# Reading a Nanobody Interface on the Silencing Factor RsfS

## The chemical problem

The target is the ribosomal silencing factor RsfS from an Actinomycetota bacterium, a protein that keeps ribosomal subunits from joining. The binder is a nanobody, numbered here sequentially along its chain.

Target sequence: MLDTKEIVRIATYKAYEKKAENIIVLDLRNLLSITDYFVICEGKNERQVDYISDFIQEKLREKKEKPIGVEGKGKNGWILLDYGSVVIHVFTTEVRDYYQIERLWKDAPQIEWEENPKHKV

Starting nanobody: QVQLQESGGGLVQAGGSLRLSCAASGYISNVLSTGWYRQAPGKEREFVAAILLESFPLYADSVKGRFTISRDNAKNTVYLQMNSLKPEDTAVYYCAAAIRGPKVKDYWGQGTQVTVSS

Nothing here comes from a lab bench: the structures are modelled, and each effect is called from a structure prediction model's own score for the interface.

The site asks for two kinds of chemistry at once. Its floor is greasy, with target residues Ile34, Phe38, Trp78, Leu80 and Val87. Around this lie acidic residues, Glu46, Glu71 and Glu94, and two tyrosines, Tyr98 and Tyr99. A binder has to bury oily side chains in the first region while satisfying charge and hydrogen bonds in the second. In the starting model, the nanobody's second loop (CDR2) covers much of the greasy floor, while CDR1 and CDR3 reach the tyrosines and acids.

Each variant below is compared with the baseline, meaning the best design so far. Try to guess each answer before reading the result.

## Ser55Gly

Ser55 sits in the binder's CDR2. In the starting design, its backbone and its side chain both hydrogen-bond to target Glu71. The change to glycine removes the side chain. What is the expected binding outcome of Ser55Gly?

Result: Probably much diminished binding. The model no longer settles on a trustworthy pose, so no new contacts can be read. A likely reason is that glycine has no side chain with which to hydrogen-bond Glu71. The baseline stays as it is.

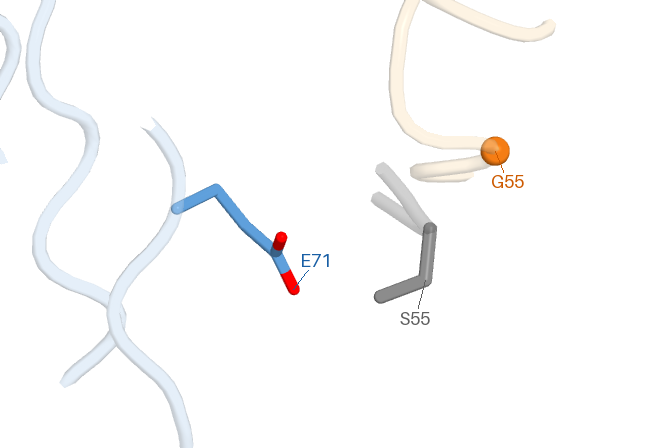
Close-up of Ser55Gly near target Glu71, with the old side chain in gray, the new one in orange and the target in blue. These views use one predicted model apiece and draw its polar contacts as dashes; the description keeps to bonds found in a majority of the models.

## Leu53Ala

Leu53, also in CDR2, lies against target Glu71, Gly72 and Trp78. Alanine is still nonpolar but much smaller. What is the binding outcome of Leu53Ala?

Result: A large predicted reduction. Again the variant gives no pose firm enough to interpret. The loss probably reflects missing bulk, since alanine offers little surface to cover Trp78. Leu53 is kept.

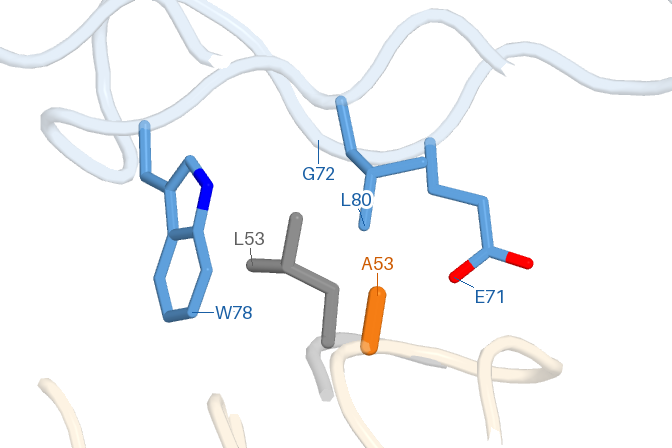
Close-up of Leu53Ala, laid onto the earlier design's pose, with target residues Glu71, Gly72, Trp78 and Leu80.

## Asp106Thr

Asp106 is in CDR3. It rests against target Tyr98 and hydrogen-bonds to it through both backbone and side chain. Threonine is similar in size and can still hydrogen-bond, but carries no charge. Does Asp106Thr leave the binding affinity of the binder intact?

Result: No, predicted affinity increases, and by a large margin. Thr106 keeps both hydrogen bonds to Tyr98, while elsewhere binder Leu53 loses its contact with Gly72. The contacts alone don't explain the gain. One possibility is that removing a negative charge helps near an acidic stretch of target, as Glu94 is only four residues from Tyr98 in sequence. Thr106 is carried forward into the new baseline.

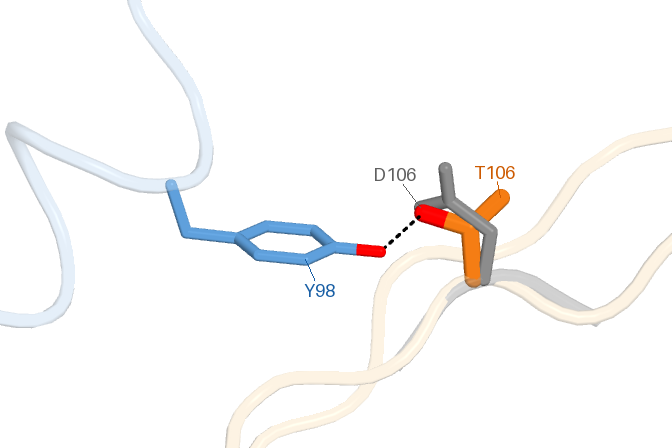
Close-up of Asp106Thr and target residue Tyr98.

## Leu32Lys

Leu32 of the binder is in CDR1 and lies against target Trp78. Lysine is longer and positively charged. May I ask whether the Leu32Lys variant binds the target less or more avidly than the baseline?

Result: Much less avidly, by prediction. The modelled complex loses its confident arrangement, leaving no replacement contacts to describe. Lysine's charge is probably costly to bury where an oily side chain met an aromatic one. Leu32 stays.

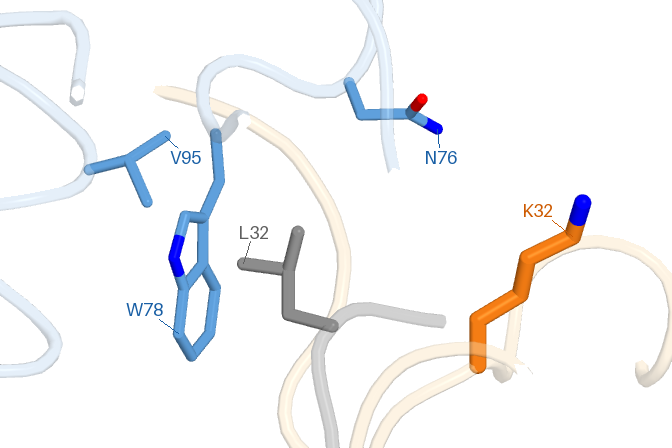
Close-up of Leu32Lys, laid onto the earlier design's pose, with target residues Asn76, Trp78 and Val95.

## Phe56Tyr

Phe56 belongs to CDR2 and reaches into the greasy floor, touching target Ile34, Leu80 and Val87. Tyrosine keeps the aromatic ring and adds a hydroxyl group. What is the expected binding outcome of Phe56Tyr?

Result: Probably unchanged binding. Tyr56 still meets Ile34, Leu80 and Val87, and also touches Asp82. The retained ring probably accounts for the tolerance. With no clear gain, the baseline keeps Phe56.

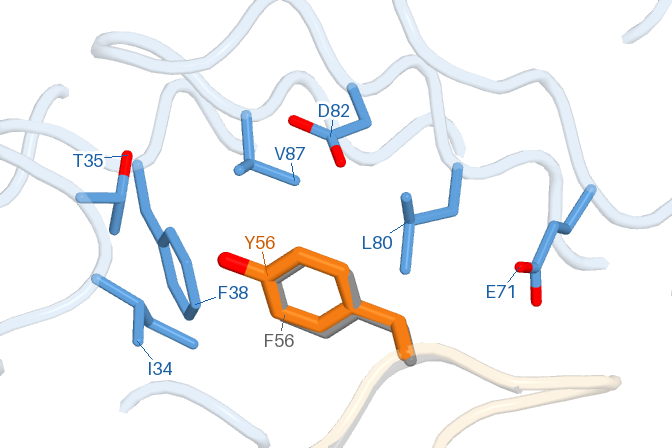
Close-up of Phe56Tyr among target residues Ile34, Thr35, Phe38, Glu71, Leu80, Asp82 and Val87.

## Leu52Met

Leu52, in CDR2, touches three target residues: Trp78, Leu80 and Tyr99. Methionine is also hydrophobic, but it is unbranched and more flexible. What is the binding outcome of Leu52Met?

Result: A large predicted reduction. Met52 holds on to Trp78 but swaps Leu80 and Tyr99 for His89 and Ile101. Nearby, binder Leu32 gains contacts with Asn76, Val95 and Tyr99, while binder Ala98 lets go of Tyr99. The different shape of methionine may unsettle the local fit, since greasiness itself is preserved. Leu52 remains.

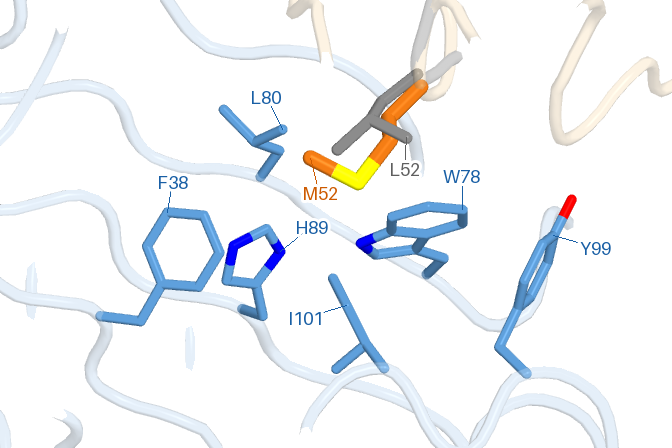
Close-up of Leu52Met with target residues Phe38, Trp78, Leu80, His89, Tyr99 and Ile101.

## Lys105Tyr

Lys105 is a CDR3 residue at the edge of the interface, with only marginal contact to target Tyr98. Tyrosine replaces its positive charge with an aromatic ring. Does Lys105Tyr leave the binding affinity of the binder intact?

Result: No, predicted affinity drops sharply. Tyr105 makes the same marginal contact with Tyr98, so the direct contacts don't explain the loss. Farther away, the backbone hydrogen bonds from binder Glu54 and Ser55 to Glu71 disappear, although Leu32, Leu53 and Ser55 pick up new contacts with Asn76, Gly72 and Glu71 respectively. Losing a positive charge opposite an acid-bearing target may contribute. Lys105 is retained.

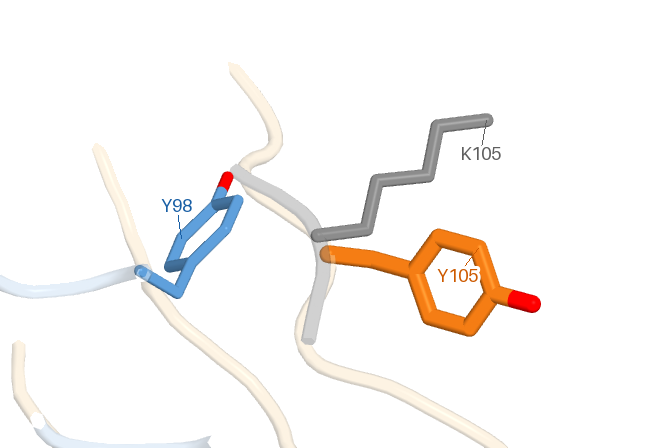
Close-up of Lys105Tyr and target residue Tyr98.

## Leu52Gln

Back at CDR2, Leu52 still touches Trp78, Leu80 and Tyr99 in the baseline. Glutamine is of comparable size but polar. May I ask whether the Leu52Gln variant binds the target less or more avidly than the baseline?

Result: Much less avidly, the model suggests. Gln52 keeps only Trp78. Binder Phe56 also loses Ile34, and Ala98 loses Tyr99, while Leu32 gains Asn76 and Leu53 gains Gly72. A polar amide is probably a poor substitute for an oily side chain against Leu80. The baseline does not change.

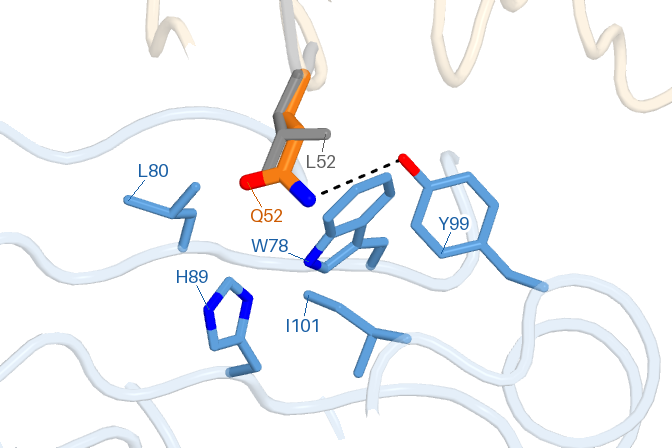
Close-up of Leu52Gln with target residues Trp78, Leu80, His89, Tyr99 and Ile101.

## Arg100Leu

Arg100, in CDR3, is the binder's main answer to the acidic region. It forms salt bridges with target Glu46 and Glu94, hydrogen-bonds to the backbone of Lys75, and lies along Asn76 and Val95. Leucine is hydrophobic and uncharged. What is the expected binding outcome of Arg100Leu?

Result: Probably much diminished binding. No reliable placement of the binder survives in the prediction. Leucine cannot form salt bridges, so the two glutamates are probably left without a charged partner. Arg100 stays.

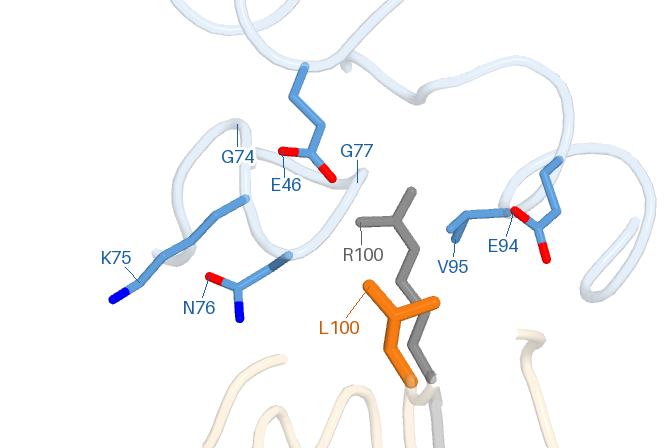
Close-up of Arg100Leu with target residues Glu46, Gly74, Lys75, Asn76, Gly77, Glu94 and Val95.

## Leu58Ile

Leu58 is near the end of CDR2, and its contact is target Trp105. Isoleucine has the same number of atoms but branches closer to the backbone. What is the binding outcome of Leu58Ile?

Result: A predicted improvement, plain but not as large as that of Asp106Thr. Ile58 keeps Trp105 and adds the target's own Leu32. Elsewhere, binder Asn30 loses a hydrogen bond to the backbone of Lys75. The altered branching probably suits this hydrophobic edge a little better. The baseline now carries both Thr106 and Ile58.

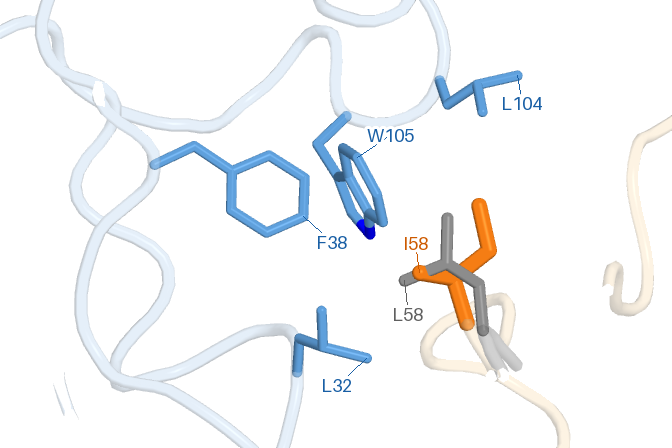
Close-up of Leu58Ile with target residues Leu32, Phe38, Leu104 and Trp105.

## Arg100Leu on the updated baseline

The same change is now made with Ile58 in place. Arg100 has the same partners as before: salt bridges to Glu46 and Glu94, a hydrogen bond to the backbone of Lys75, and contact with Asn76 and Val95. Does Arg100Leu leave the binding affinity of the binder intact?

Result: No, predicted affinity falls by a large margin. Once more the model offers no dependable pose. The inference is also the same: a neutral side chain cannot answer two acids. The baseline is unaltered.

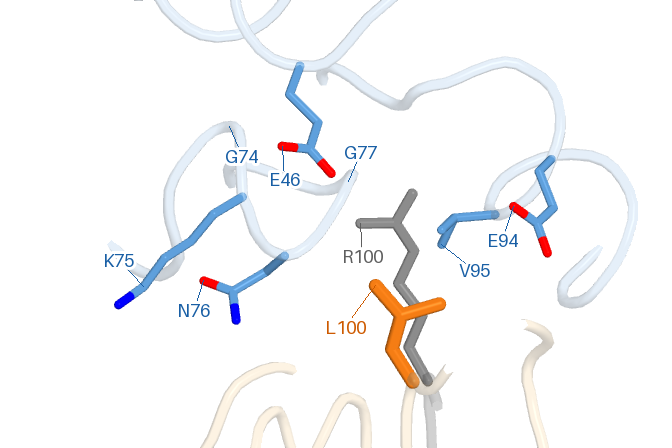
Close-up of Arg100Leu in the Ile58 background, with target residues Glu46, Gly74, Lys75, Asn76, Gly77, Glu94 and Val95.

## Phe56Leu

In the current baseline, Phe56 touches target Ile34, Phe38, Leu80, Asp82 and Val87. Leucine is hydrophobic but smaller, and has no ring. May I ask whether the Phe56Leu variant binds the target less or more avidly than the baseline?

Result: Much less avidly, according to the prediction. Leu56 touches only Leu80. Contacts also vanish elsewhere: binder Phe47 with Leu104, Leu52 with Leu80, and Ala98 with Tyr99. New ones from Leu32 to Asn76 and Tyr99, and from Leu53 to Leu80, don't make up for this. Leucine is probably too small to fill the space of an aromatic ring. Phe56 is kept.

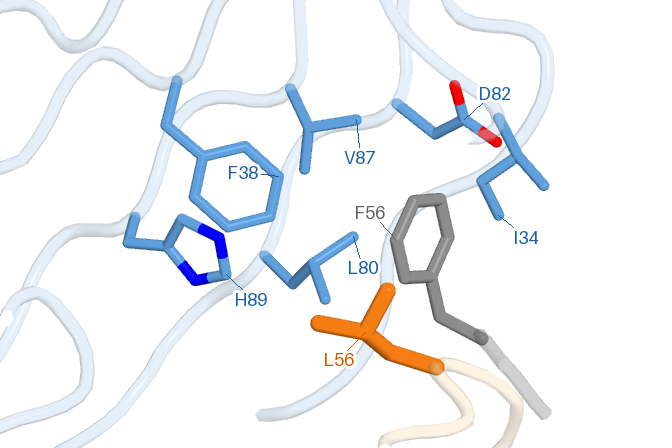
Close-up of Phe56Leu with target residues Ile34, Phe38, Leu80, Asp82, Val87 and His89.

## Leu53Glu

Leu53 now touches target Glu71 and Trp78. Glutamate is similar in length but negatively charged. What is the expected binding outcome of Leu53Glu?

Result: Probably much diminished binding. The variant's pose is too uncertain to yield contacts. A negative charge beside Glu71 is probably repelled, and it is a poor match for Trp78 as well. Leu53 remains.

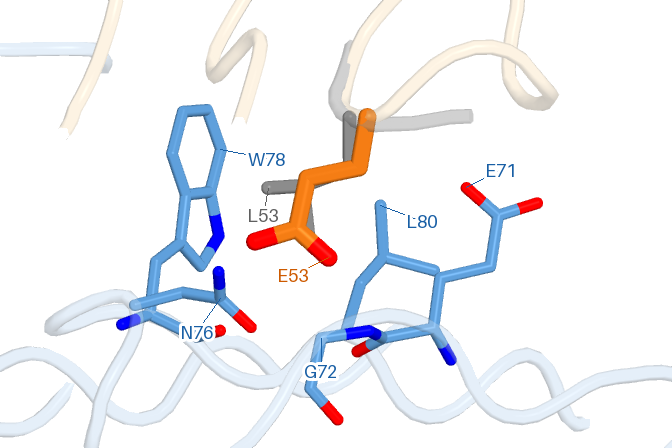
Close-up of Leu53Glu, laid onto the earlier design's pose, with target residues Glu71, Gly72, Asn76, Trp78 and Leu80.

## Leu53Ser

Here the same leucine, with its contacts to Glu71 and Trp78, becomes serine, which is small, polar and uncharged. What is the binding outcome of Leu53Ser?

Result: A large predicted reduction. As with glutamate, the model gives no well-defined interface. Serine probably supplies too little hydrophobic surface for Trp78. The baseline holds.

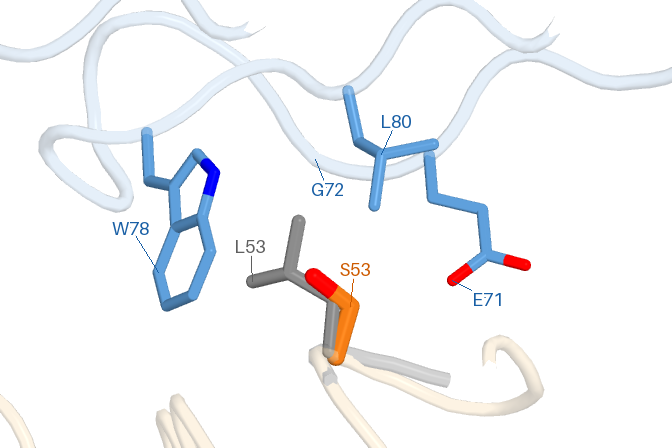
Close-up of Leu53Ser, laid onto the earlier design's pose, with target residues Glu71, Gly72, Trp78 and Leu80.

## Leu52Phe

Leu52 continues to touch Trp78, Leu80 and Tyr99. Phenylalanine is hydrophobic, larger and aromatic. Does Leu52Phe leave the binding affinity of the binder intact?

Result: No, predicted affinity drops by a large margin. Phe52 retains Trp78 but exchanges Leu80 and Tyr99 for His89 and Ile101. Binder Phe56 loses Asp82, while Leu32 gains Asn76 and Leu53 gains Gly72. The bulkier ring probably doesn't fit the space that leucine fills. Leu52 stays.

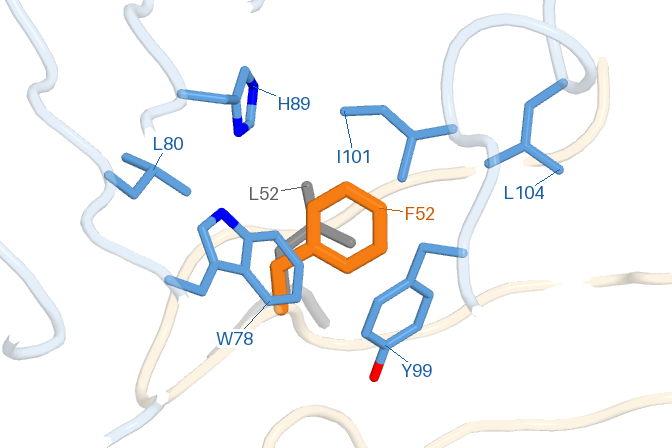
Close-up of Leu52Phe with target residues Trp78, Leu80, His89, Tyr99, Ile101 and Leu104.

## Thr106Asn

Thr106, carried forward earlier, hydrogen-bonds to target Tyr98 through both backbone and side chain. Asparagine is also polar and uncharged, but has an amide in place of the hydroxyl and methyl groups. May I ask whether the Thr106Asn variant binds the target less or more avidly than the baseline?

Result: Less avidly, by a plain predicted margin. Asn106 keeps the backbone hydrogen bond and touches Tyr98, but its side chain no longer hydrogen-bonds there. That missing bond is a plausible cause. Thr106 is retained.

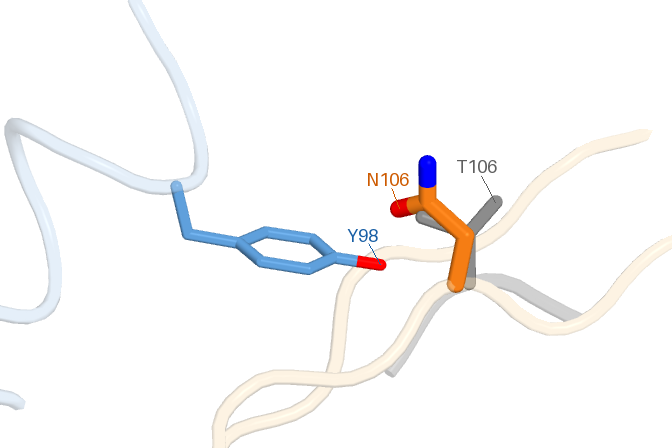
Close-up of Thr106Asn and target residue Tyr98.

## Arg100His

Arg100 still bridges Glu46 and Glu94, hydrogen-bonds to the backbone of Lys75, and touches Asn76 and Val95. Histidine is shorter and only partly charged at neutral pH. What is the expected binding outcome of Arg100His?

Result: Probably diminished binding, a plain loss. His100 has only faint contact with Asn76, Glu94 and Val95, and both salt bridges are gone. Binder Leu53 gains Leu80. Shorter reach and weaker charge probably leave the acids poorly served. Arg100 stays.

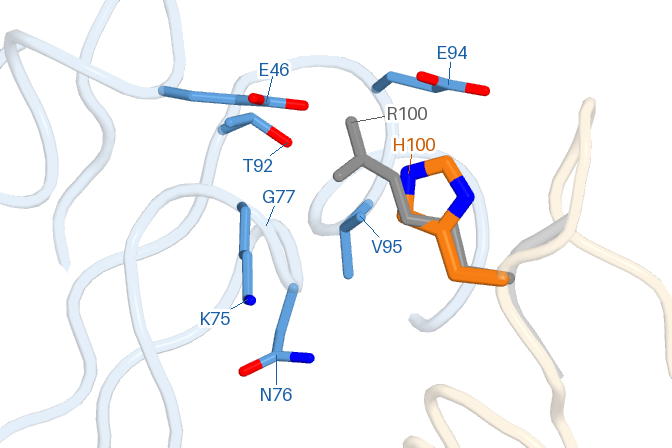
Close-up of Arg100His with target residues Glu46, Lys75, Asn76, Gly77, Thr92, Glu94 and Val95.

## Leu53Met

Leu53 touches Glu71 and Trp78 in the baseline. Methionine is hydrophobic and of similar bulk, with a more flexible chain. What is the binding outcome of Leu53Met?

Result: No meaningful shift is predicted. Met53 keeps Glu71 and Trp78 and adds Asn76 and Leu80, yet the extra contacts bring no clear gain. Similar size and greasiness probably explain why the swap is tolerated. Leu53 is kept.

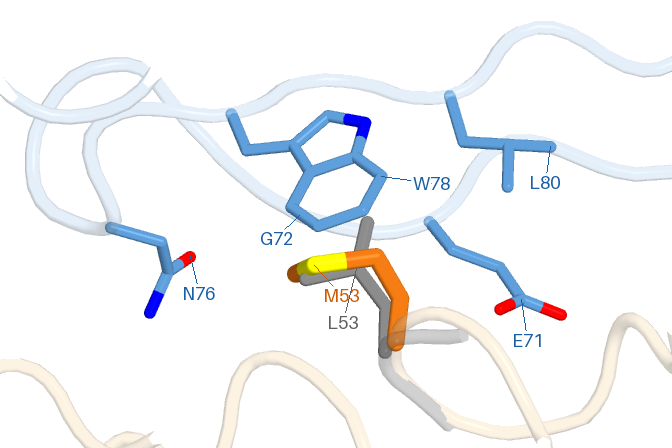
Close-up of Leu53Met with target residues Glu71, Gly72, Asn76, Trp78 and Leu80.

## The best design

The overall best is the starting nanobody with Leu58Ile/Asp106Thr. It is predicted to be far better than the start, and its modelled interface is confident. Whether it binds in reality is unknown.

Final nanobody: QVQLQESGGGLVQAGGSLRLSCAASGYISNVLSTGWYRQAPGKEREFVAAILLESFPIYADSVKGRFTISRDNAKNTVYLQMNSLKPEDTAVYYCAAAIRGPKVKTYWGQGTQVTVSS

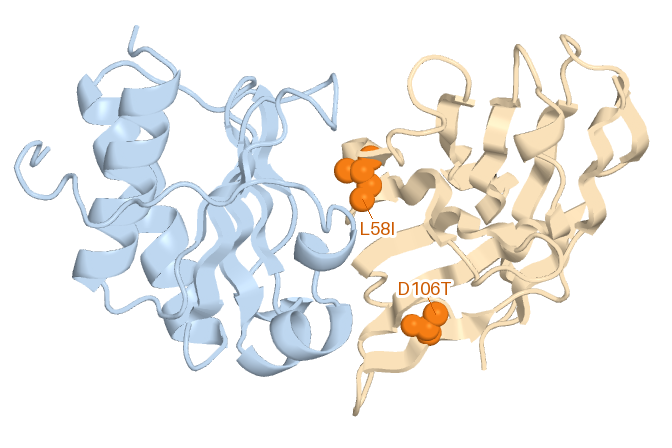
The whole final complex, with the target in pale blue, the binder in pale orange, and the side chains that differ from the start as orange spheres.

## What this target wants from a binder

The predictions favor a greasy CDR2 closely matched to the target's floor. Position 56 wants an aromatic ring: phenylalanine and tyrosine score alike, while leucine falls far behind. Position 53 wants a sizable hydrophobic side chain, so leucine or methionine serves, but alanine, serine and glutamate do not. Position 52 is stricter. Only leucine holds up there, and even hydrophobic methionine and phenylalanine fail, so shape seems to matter as well as oiliness. At position 58, isoleucine is favored over leucine against Trp105.

Around that core, polar contacts need the right partner. Position 100 wants arginine to face Glu46 and Glu94; histidine is worse and leucine much worse. Position 106 favors threonine, which hydrogen-bonds to Tyr98, over both aspartate and asparagine, though the reason aspartate lags is uncertain. Position 55 favors serine over glycine beside Glu71. In CDR1, position 32 favors leucine over lysine against Trp78. Lysine at position 105 is also worth keeping over tyrosine, although its few contacts don't show why.

What to avoid, then, is charge against Trp78, small side chains where the floor needs filling, and the loss of arginine's charge opposite the acids. Counting contacts is not enough either: Met53 gains some without a better prediction, and Thr106 improves the prediction without adding any.